Editing a nanobody against a Sphingomonas LprI-domain protein

The starting design is a nanobody set against the helices and C-terminal tail of a lysozyme inhibitor LprI N-terminal domain-containing protein from Sphingomonas. All structures and binding effects here are predicted by computation, not measured.

Target sequence: MCRDDGLAALDRQMASVYGSAVADADDSQRYILRQTARRFYAFRDNCGSAACIAGAYRDRISEIRDIMNGDWTPPR

Starting design: QVQLQESGGGLVQAGGSLRLSCAASGNTSRIYLMGWYRQAPGKERELVASITRGGVTYYADSVKGRFTISRDNAKNTVYLQMNSLKPEDTAVYYCAASRRFHWGGGLSDEGYYDYWGQGTQVTVSS

This is the structural model for those sequences.
């Protein structure tokens, strides 16, 4: 499976970033992390290509970091 | 706090190509979505293509297969490669950017975009 190596690496990176974020999060940040995780998985599961999935993981990693830094701007 | 500068517009024959660029400057670290809108005379402005910071793309049906959006995050620049141009592609093309994280791109609501360029004219002659 050509997808496993590159996508698996991105998944592990996201899992590490997410786990560290949850450990450090206050109640508000933890709520946002969980709600945004649901939105990410919904989008990822509807990607039609490996490129879409890889982009989604990169966007998710950025999103988690911005939530923890106070830089995250919610969608409308 | 973010300024967008378009370049690359002009006059081209039908079937030809153009490459638009849009450089962002200022506080660009939080820009998630960048894209291109266009507006032909007497028509409403429409979303053409968009790309997220991570590289997720959207294309309007009218340009799929002919236009390619790309992004250089190190330069904070978005590009629109326009091939197989048609007279109906004639419009002012606007660069737009959003700090709001939105999965999937393709959001046609102009209020979603926080920053806009001045526009660059693309004219396709038959």

Numbering runs sequentially along each chain, without an antibody scheme. In the binder's CDR3, Trp103 lies against target Arg39, Phe40, Phe43, Ala56, Asp59 and Arg60, while Arg100 and Phe101 reach the tail. CDR2 meets the helix around target Asp59, and CDR1 meets target Asp66 and Asp71. Edits always refer to the binder, and each candidate is compared with the working design, the best so far.

Consider Thr52→Ser with Phe101→Tyr. The threonine hydrogen-bonds to target Asp59, and the phenylalanine contacts target Asp59, Glu63 and the Thr73 backbone. Predicted affinity is raised, and this becomes the working design. Ser52 keeps its bond, while Tyr101 rests on target Glu63 and Trp72 and hydrogen-bonds to Asp66. The added hydroxyl plausibly helps, though neither edit is tested alone.

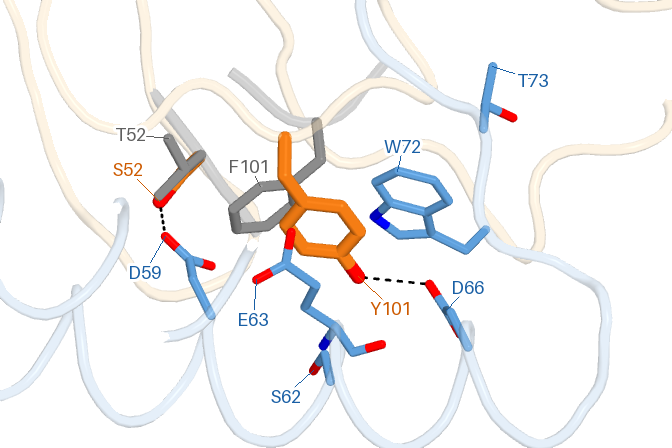
Phe101→Tyr and Thr52→Ser near target Asp59, Glu63 and Asp66, with old side chains gray, new ones orange and target residues blue. The close-ups each come from a single predicted structure, whose polar contacts are dashed; the text follows the consensus of the predictions, so the two can differ.

Arg99→Tyr changes a residue grazing target Thr73, and Tyr101→Lys replaces the ring bonded to target Asp66. This variant is predicted to lose much affinity. Tyr99 still only grazes, and Lys101 merely brushes target Asp59. Positive charge apparently cannot replace the ring and hydroxyl, even among acids.

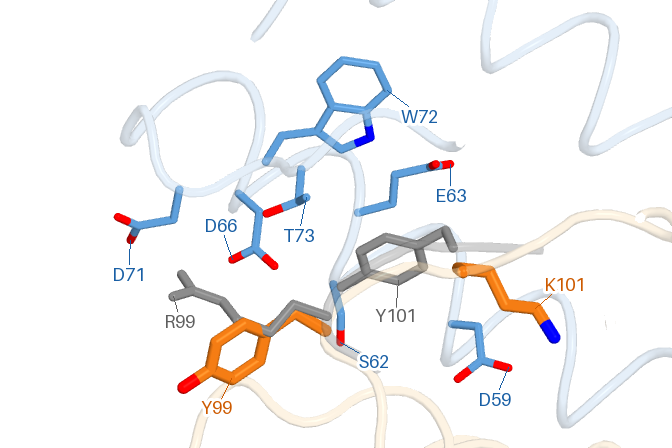
Tyr101→Lys and Arg99→Tyr beside target Asp59, Glu63 and Asp66.

Trp103→Gly, Gly104→His and Tyr112→Gly alter the tryptophan spanning the target's helices and residues skimming target Phe43 and the tail. Once they are in the sequence, expected affinity is far lower. His104 meets target Phe43, but Gly103 hardly reaches anything. Losing the indole's broad surface is the likeliest cause.

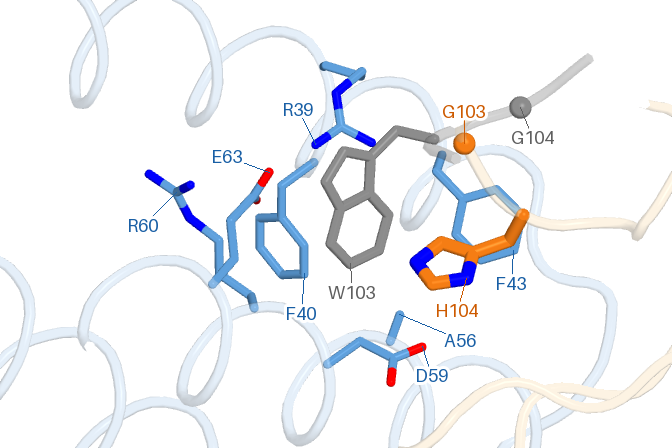
Trp103→Gly and Gly104→His with target Phe40, Phe43 and Arg60.

Arg100→Tyr replaces a residue hydrogen-bonded to the target's Pro74 backbone, and Tyr101→Leu removes the partner of target Asp66. When both are introduced, the modelled complex is weaker. Tyr100 lies on target Pro74 and Pro75, and Leu101 on Asp59 and Glu63. This packing probably fails to repay the lost hydrogen bonds.

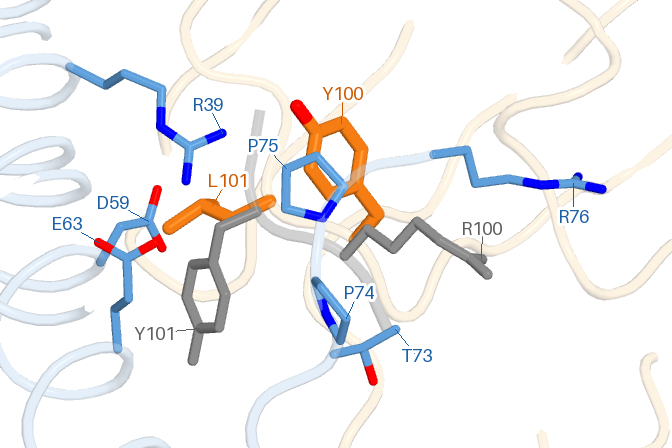
Arg100→Tyr and Tyr101→Leu near target Glu63, Pro74 and Pro75.

Arg30→His alters a contact with target Asp71, and Gly54→Asp a residue whose backbone bonds to target Arg58 and Asp59. What they produce is far weaker predicted binding. The binder cannot be placed reliably, so crowding or repulsion between Asp54 and target Asp59 is only a guess.

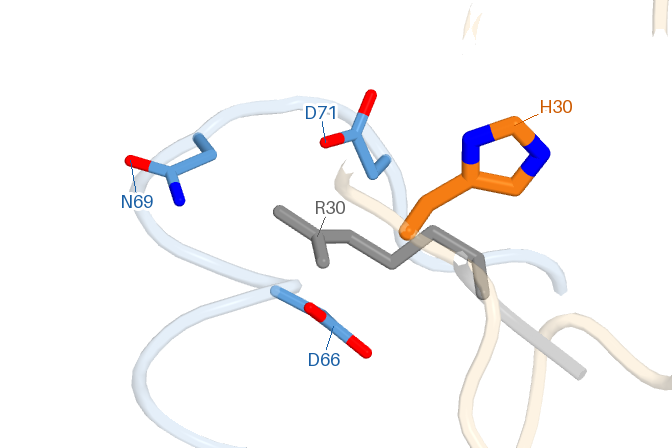
Arg30→His with target Asp66, Asn69 and Asp71.

Tyr32→Lys changes a ring now resting on target Asp59, and His102→Asn a residue without a steady partner. Computed binding after these edits is stronger, and the working design takes both. Lys32 forms a salt bridge with target Asp66, while Asn102 remains free. Charge pairing is the likely gain.

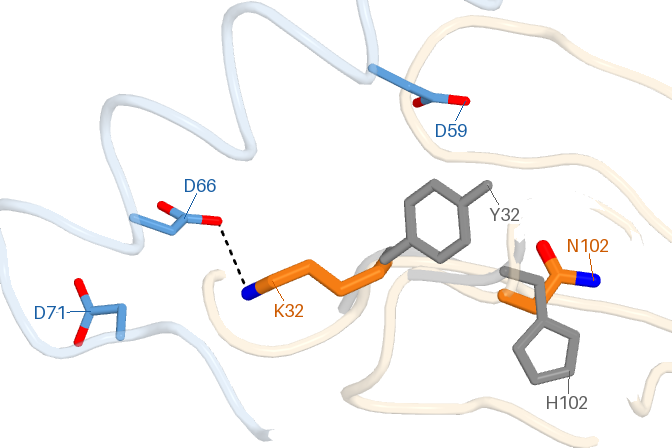
Tyr32→Lys and His102→Asn near target Asp59, Asp66 and Asp71.

Consider Ser52→Leu and Gly104→Ala, at residues that bond to target Asp59 and skim target Phe43, respectively. Relative to the working design, predicted affinity is sharply lowered. Leu52 touches the aspartate but cannot hydrogen-bond through its side chain, and Ala104 has no steady contact. Covering a carboxylate with hydrocarbon is probably costly, despite new CDR1 salt bridges to target Asp71.

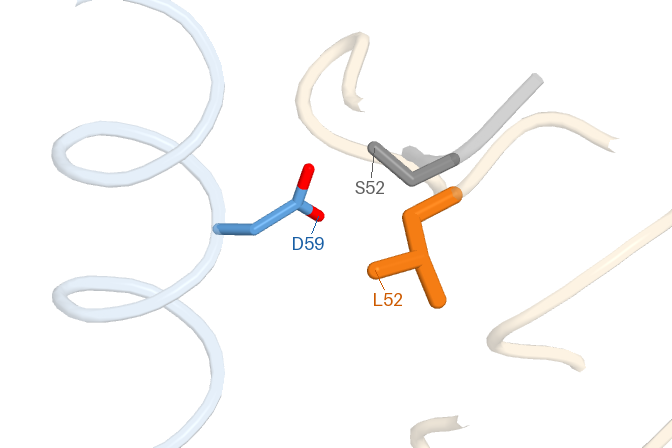
Ser52→Leu beside target Asp59.

Gly54→Asp returns with Val56→Trp. The glycine bonds to target Arg58 and Asp59, and the valine sits on target Phe43 and Gly55. This variant is expected to lose much affinity. Again no dependable pose emerges, which casts suspicion on the shared Asp54 without clearing the bulky tryptophan.

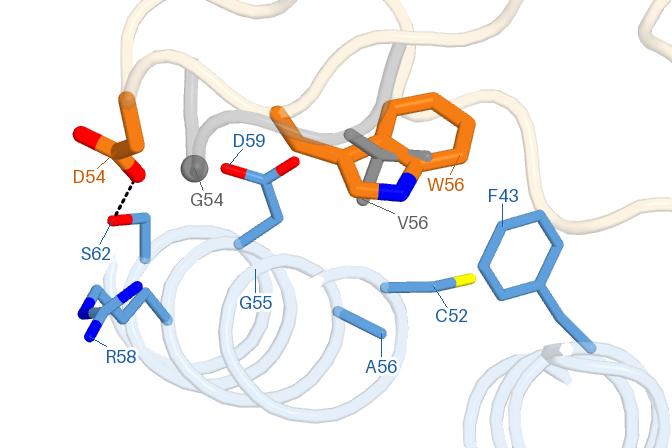
Val56→Trp and Gly54→Asp with target Phe43, Gly55, Arg58 and Asp59.

Gly106→Asp, Leu107→Ile and Tyr112→Phe change CDR3 residues lacking steady target contacts. Once they are in place, predicted affinity is higher, and all are carried forward. The new residues make no steady contact either, but binder Val56 now reaches target Ala56, Tyr101 reaches Asp59, and Asn102 reaches Phe43. The loop may settle differently, though the contacts do not establish why.

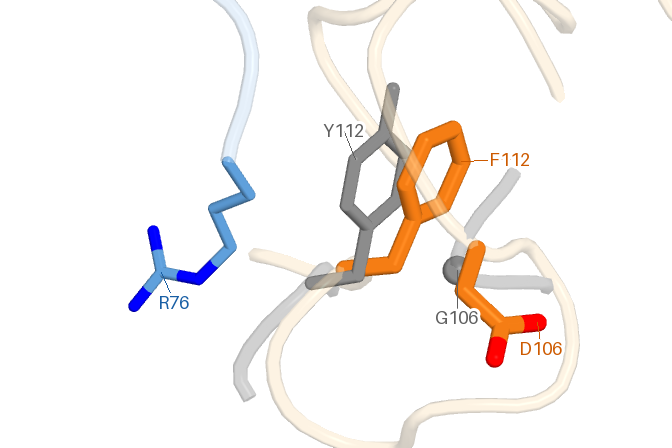
Tyr112→Phe and Gly106→Asp with target Arg76.

Val56→Arg, Gly111→Glu and Phe112→Ser replace the valine on target Phe43, a glycine whose backbone bonds to target Arg76, and an unengaged ring. When they are introduced, the modelled complex is weaker. Arg56 gains a salt bridge to target Asp59 and Glu111 keeps the backbone bond, but binder Gly104 loses its own bond to target Arg76. Disturbance of CDR3 may outweigh the new charge pair.

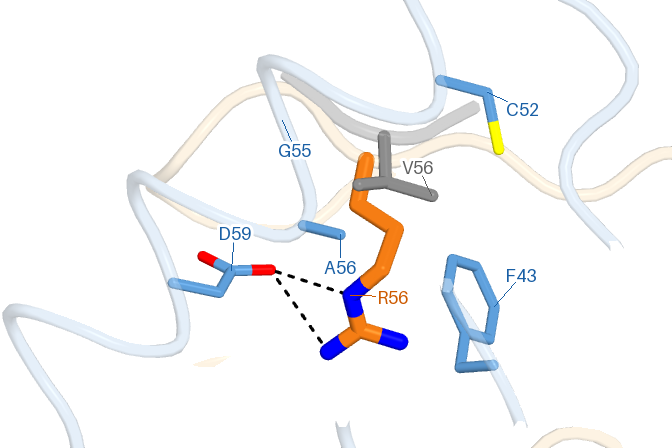
Val56→Arg with target Phe43, Gly55 and Asp59.

Gly54→Val and Asn102→Asp alter the glycine bonded to target Arg58 and Asp59 and the asparagine on target Phe43. What they produce is much weaker computed binding. Asp102 keeps its contact, but Val54 meets target Gly55 instead, and binder Ser52 loses its bond to target Asp59. The branched side chain seems to displace CDR2.

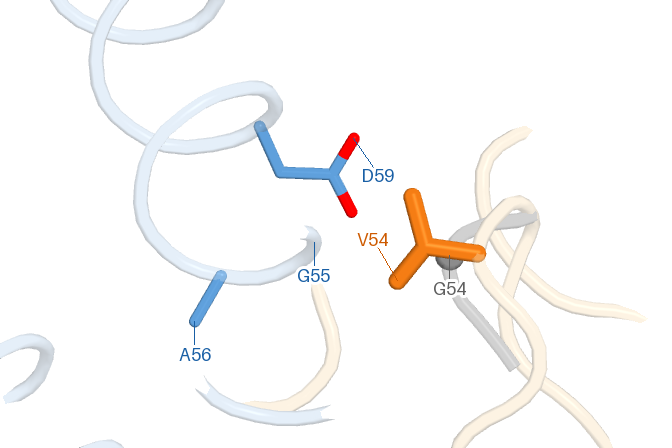
Gly54→Val, with the old binder laid onto the new pose, near target Gly55, Ala56 and Asp59.

Tyr101→Met and Trp103→Leu replace the aromatics bonded to target Asp66 and Glu63. Predicted binding after these edits is far weaker. Met101 keeps the packing without the hydrogen bonds, and Leu103 no longer reaches target Arg39, Phe40 or Glu63. Hydrophobicity alone appears insufficient here.

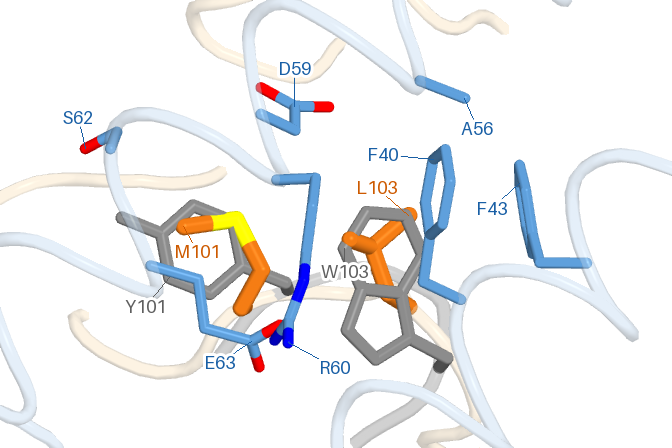
Trp103→Leu and Tyr101→Met with target Phe40, Phe43, Asp59 and Glu63.

Consider Arg30→Val, Val56→Ala and Gly104→Leu. The arginine skims the target's tail, the valine sits on target Phe43, and the glycine bonds to target Arg76. Predicted affinity is neither clearly raised nor lowered, so the working design stands. Val30 is free, Ala56 still meets target Phe43, and Leu104 trades the backbone bond for packing on target Trp72 and Pro75. Small gains and losses may cancel.

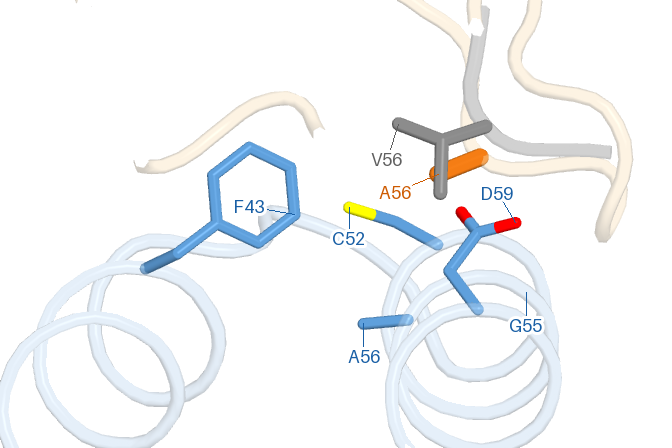
Val56→Ala beside target Phe43, Gly55 and Ala56.

Ser52→Pro, Gly104→Val and Gly111→Ala alter the serine bonded to target Asp59 and the glycines bonded to target Arg76. This variant is predicted to lose much affinity. Val104 finds target Arg39, Trp72 and Pro75, and Ala111 keeps its bond, but Pro52 scarcely reaches the aspartate. As with leucine, the missing hydroxyl is a likely culprit.

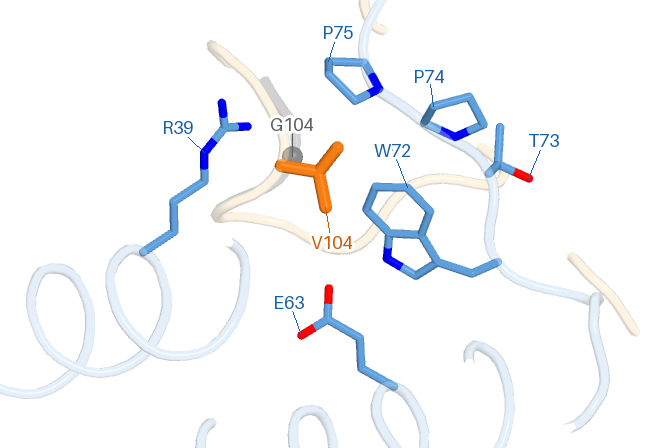
Gly104→Val near target Arg39, Trp72 and Pro75.

Gly54→Lys, Val56→Ser and Arg100→Gly change CDR2's contacts around target Asp59 and Phe43 and the arginine lying along the tail. Once they are in the sequence, expected affinity is far lower. Ser56 bonds to target Asp59, but Lys54 loses the backbone bonds and Gly100 leaves the tail. Either loss could be responsible.

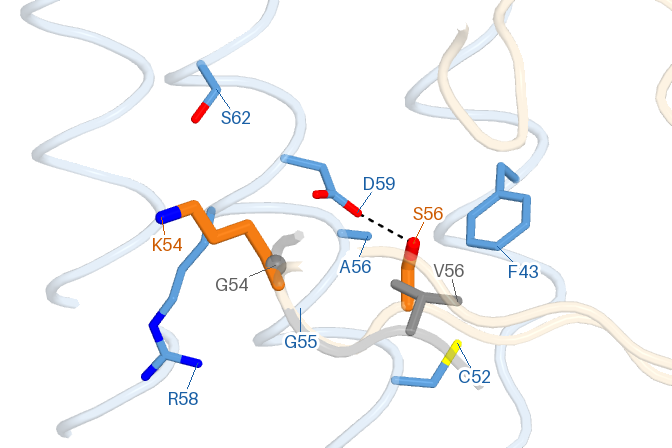
Val56→Ser and Gly54→Lys with target Phe43, Arg58 and Asp59.

Lys32→Asn, Val56→Glu and Gly111→Gln replace partners of target Asp66, Phe43 and Arg76, respectively. When they are introduced, the modelled complex is much weaker. Gln111 keeps the backbone bond, but Asn32 cannot form the salt bridge, and Glu56 brings negative charge near target Asp59. Both changes plausibly hurt on this acidic surface.

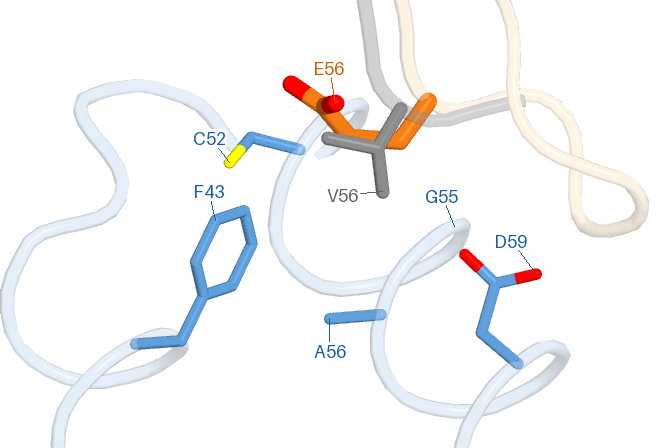
Val56→Glu with target Phe43, Cys52 and Asp59.

Gly54→Tyr, Arg99→Ile and Asn102→Arg alter residues touching target Arg58 and Asp59, Thr73, and Phe43, respectively. What they produce is weaker predicted binding. Ile99 and Arg102 retain their contacts, while Tyr54 keeps the backbone bond to target Asp59 but not to Arg58. That partial retention may explain a milder loss than with other replacements of Gly54.

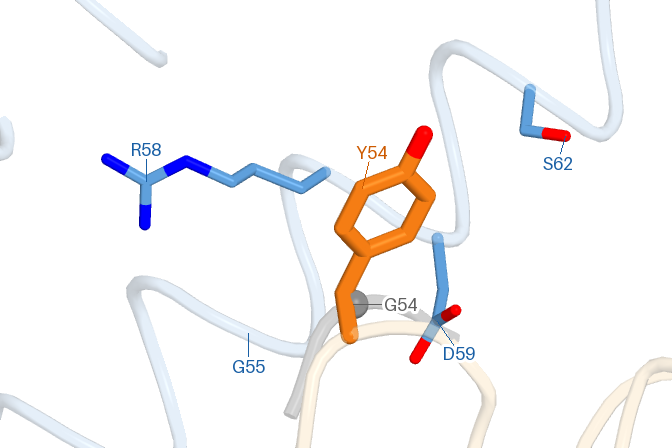
Gly54→Tyr beside target Gly55, Arg58 and Asp59.

Arg100→Met and Tyr101→Asp replace the residues bonded to target Pro74 and Asp66. Computed binding after these edits is far weaker. Met100 retains only target Pro75, and Asp101 has no steady contact, probably repelled by the target's nearby acids.

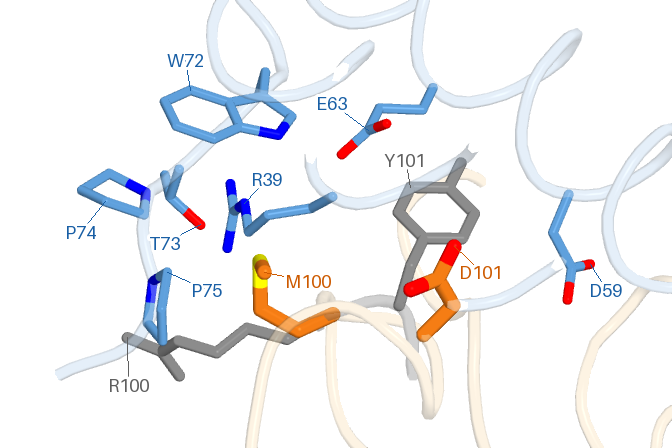
Arg100→Met and Tyr101→Asp with target Asp59, Glu63, Pro74 and Pro75.

The best design overall carries Tyr32→Lys, Thr52→Ser, Phe101→Tyr, His102→Asn, Gly106→Asp, Leu107→Ile and Tyr112→Phe. It is predicted to bind far better than the start, with a confidently modelled interface.

Final design: QVQLQESGGGLVQAGGSLRLSCAASGNTSRIKLMGWYRQAPGKERELVASISRGGVTYYADSVKGRFTISRDNAKNTVYLQMNSLKPEDTAVYYCAASRRYNWGGDISDEGFYDYWGQGTQVTVSS

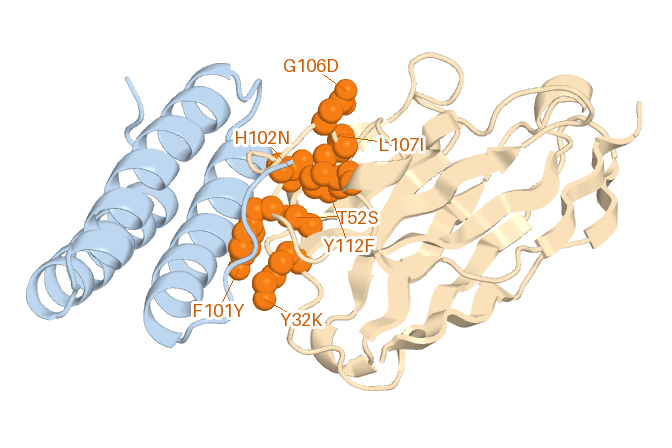
The whole final complex, with the target pale blue, the binder pale orange and side chains differing from the start as orange spheres.

Because edits always come in groups, preferences at single positions remain inferences. The predictions favor a large aromatic, Trp103, across the target's helices around Phe40 and Phe43, with hydrogen-bond donors facing its acids: Tyr101 and a positive Lys32 for target Asp66, and a small hydroxyl at binder position 52 for target Asp59. They favor glycine at binder position 54, a small nonpolar residue at 56, and Arg100 along the tail despite the like charge of target Arg76. Binder positions 30 and 104 look more tolerant, and CDR3 residues outside the interface may still matter. The predictions disfavor acids at binder positions 54, 56 and 101, shrinking Trp103, and giving up the hydrogen bonds at 52, 100 and 101 for nonpolar contact.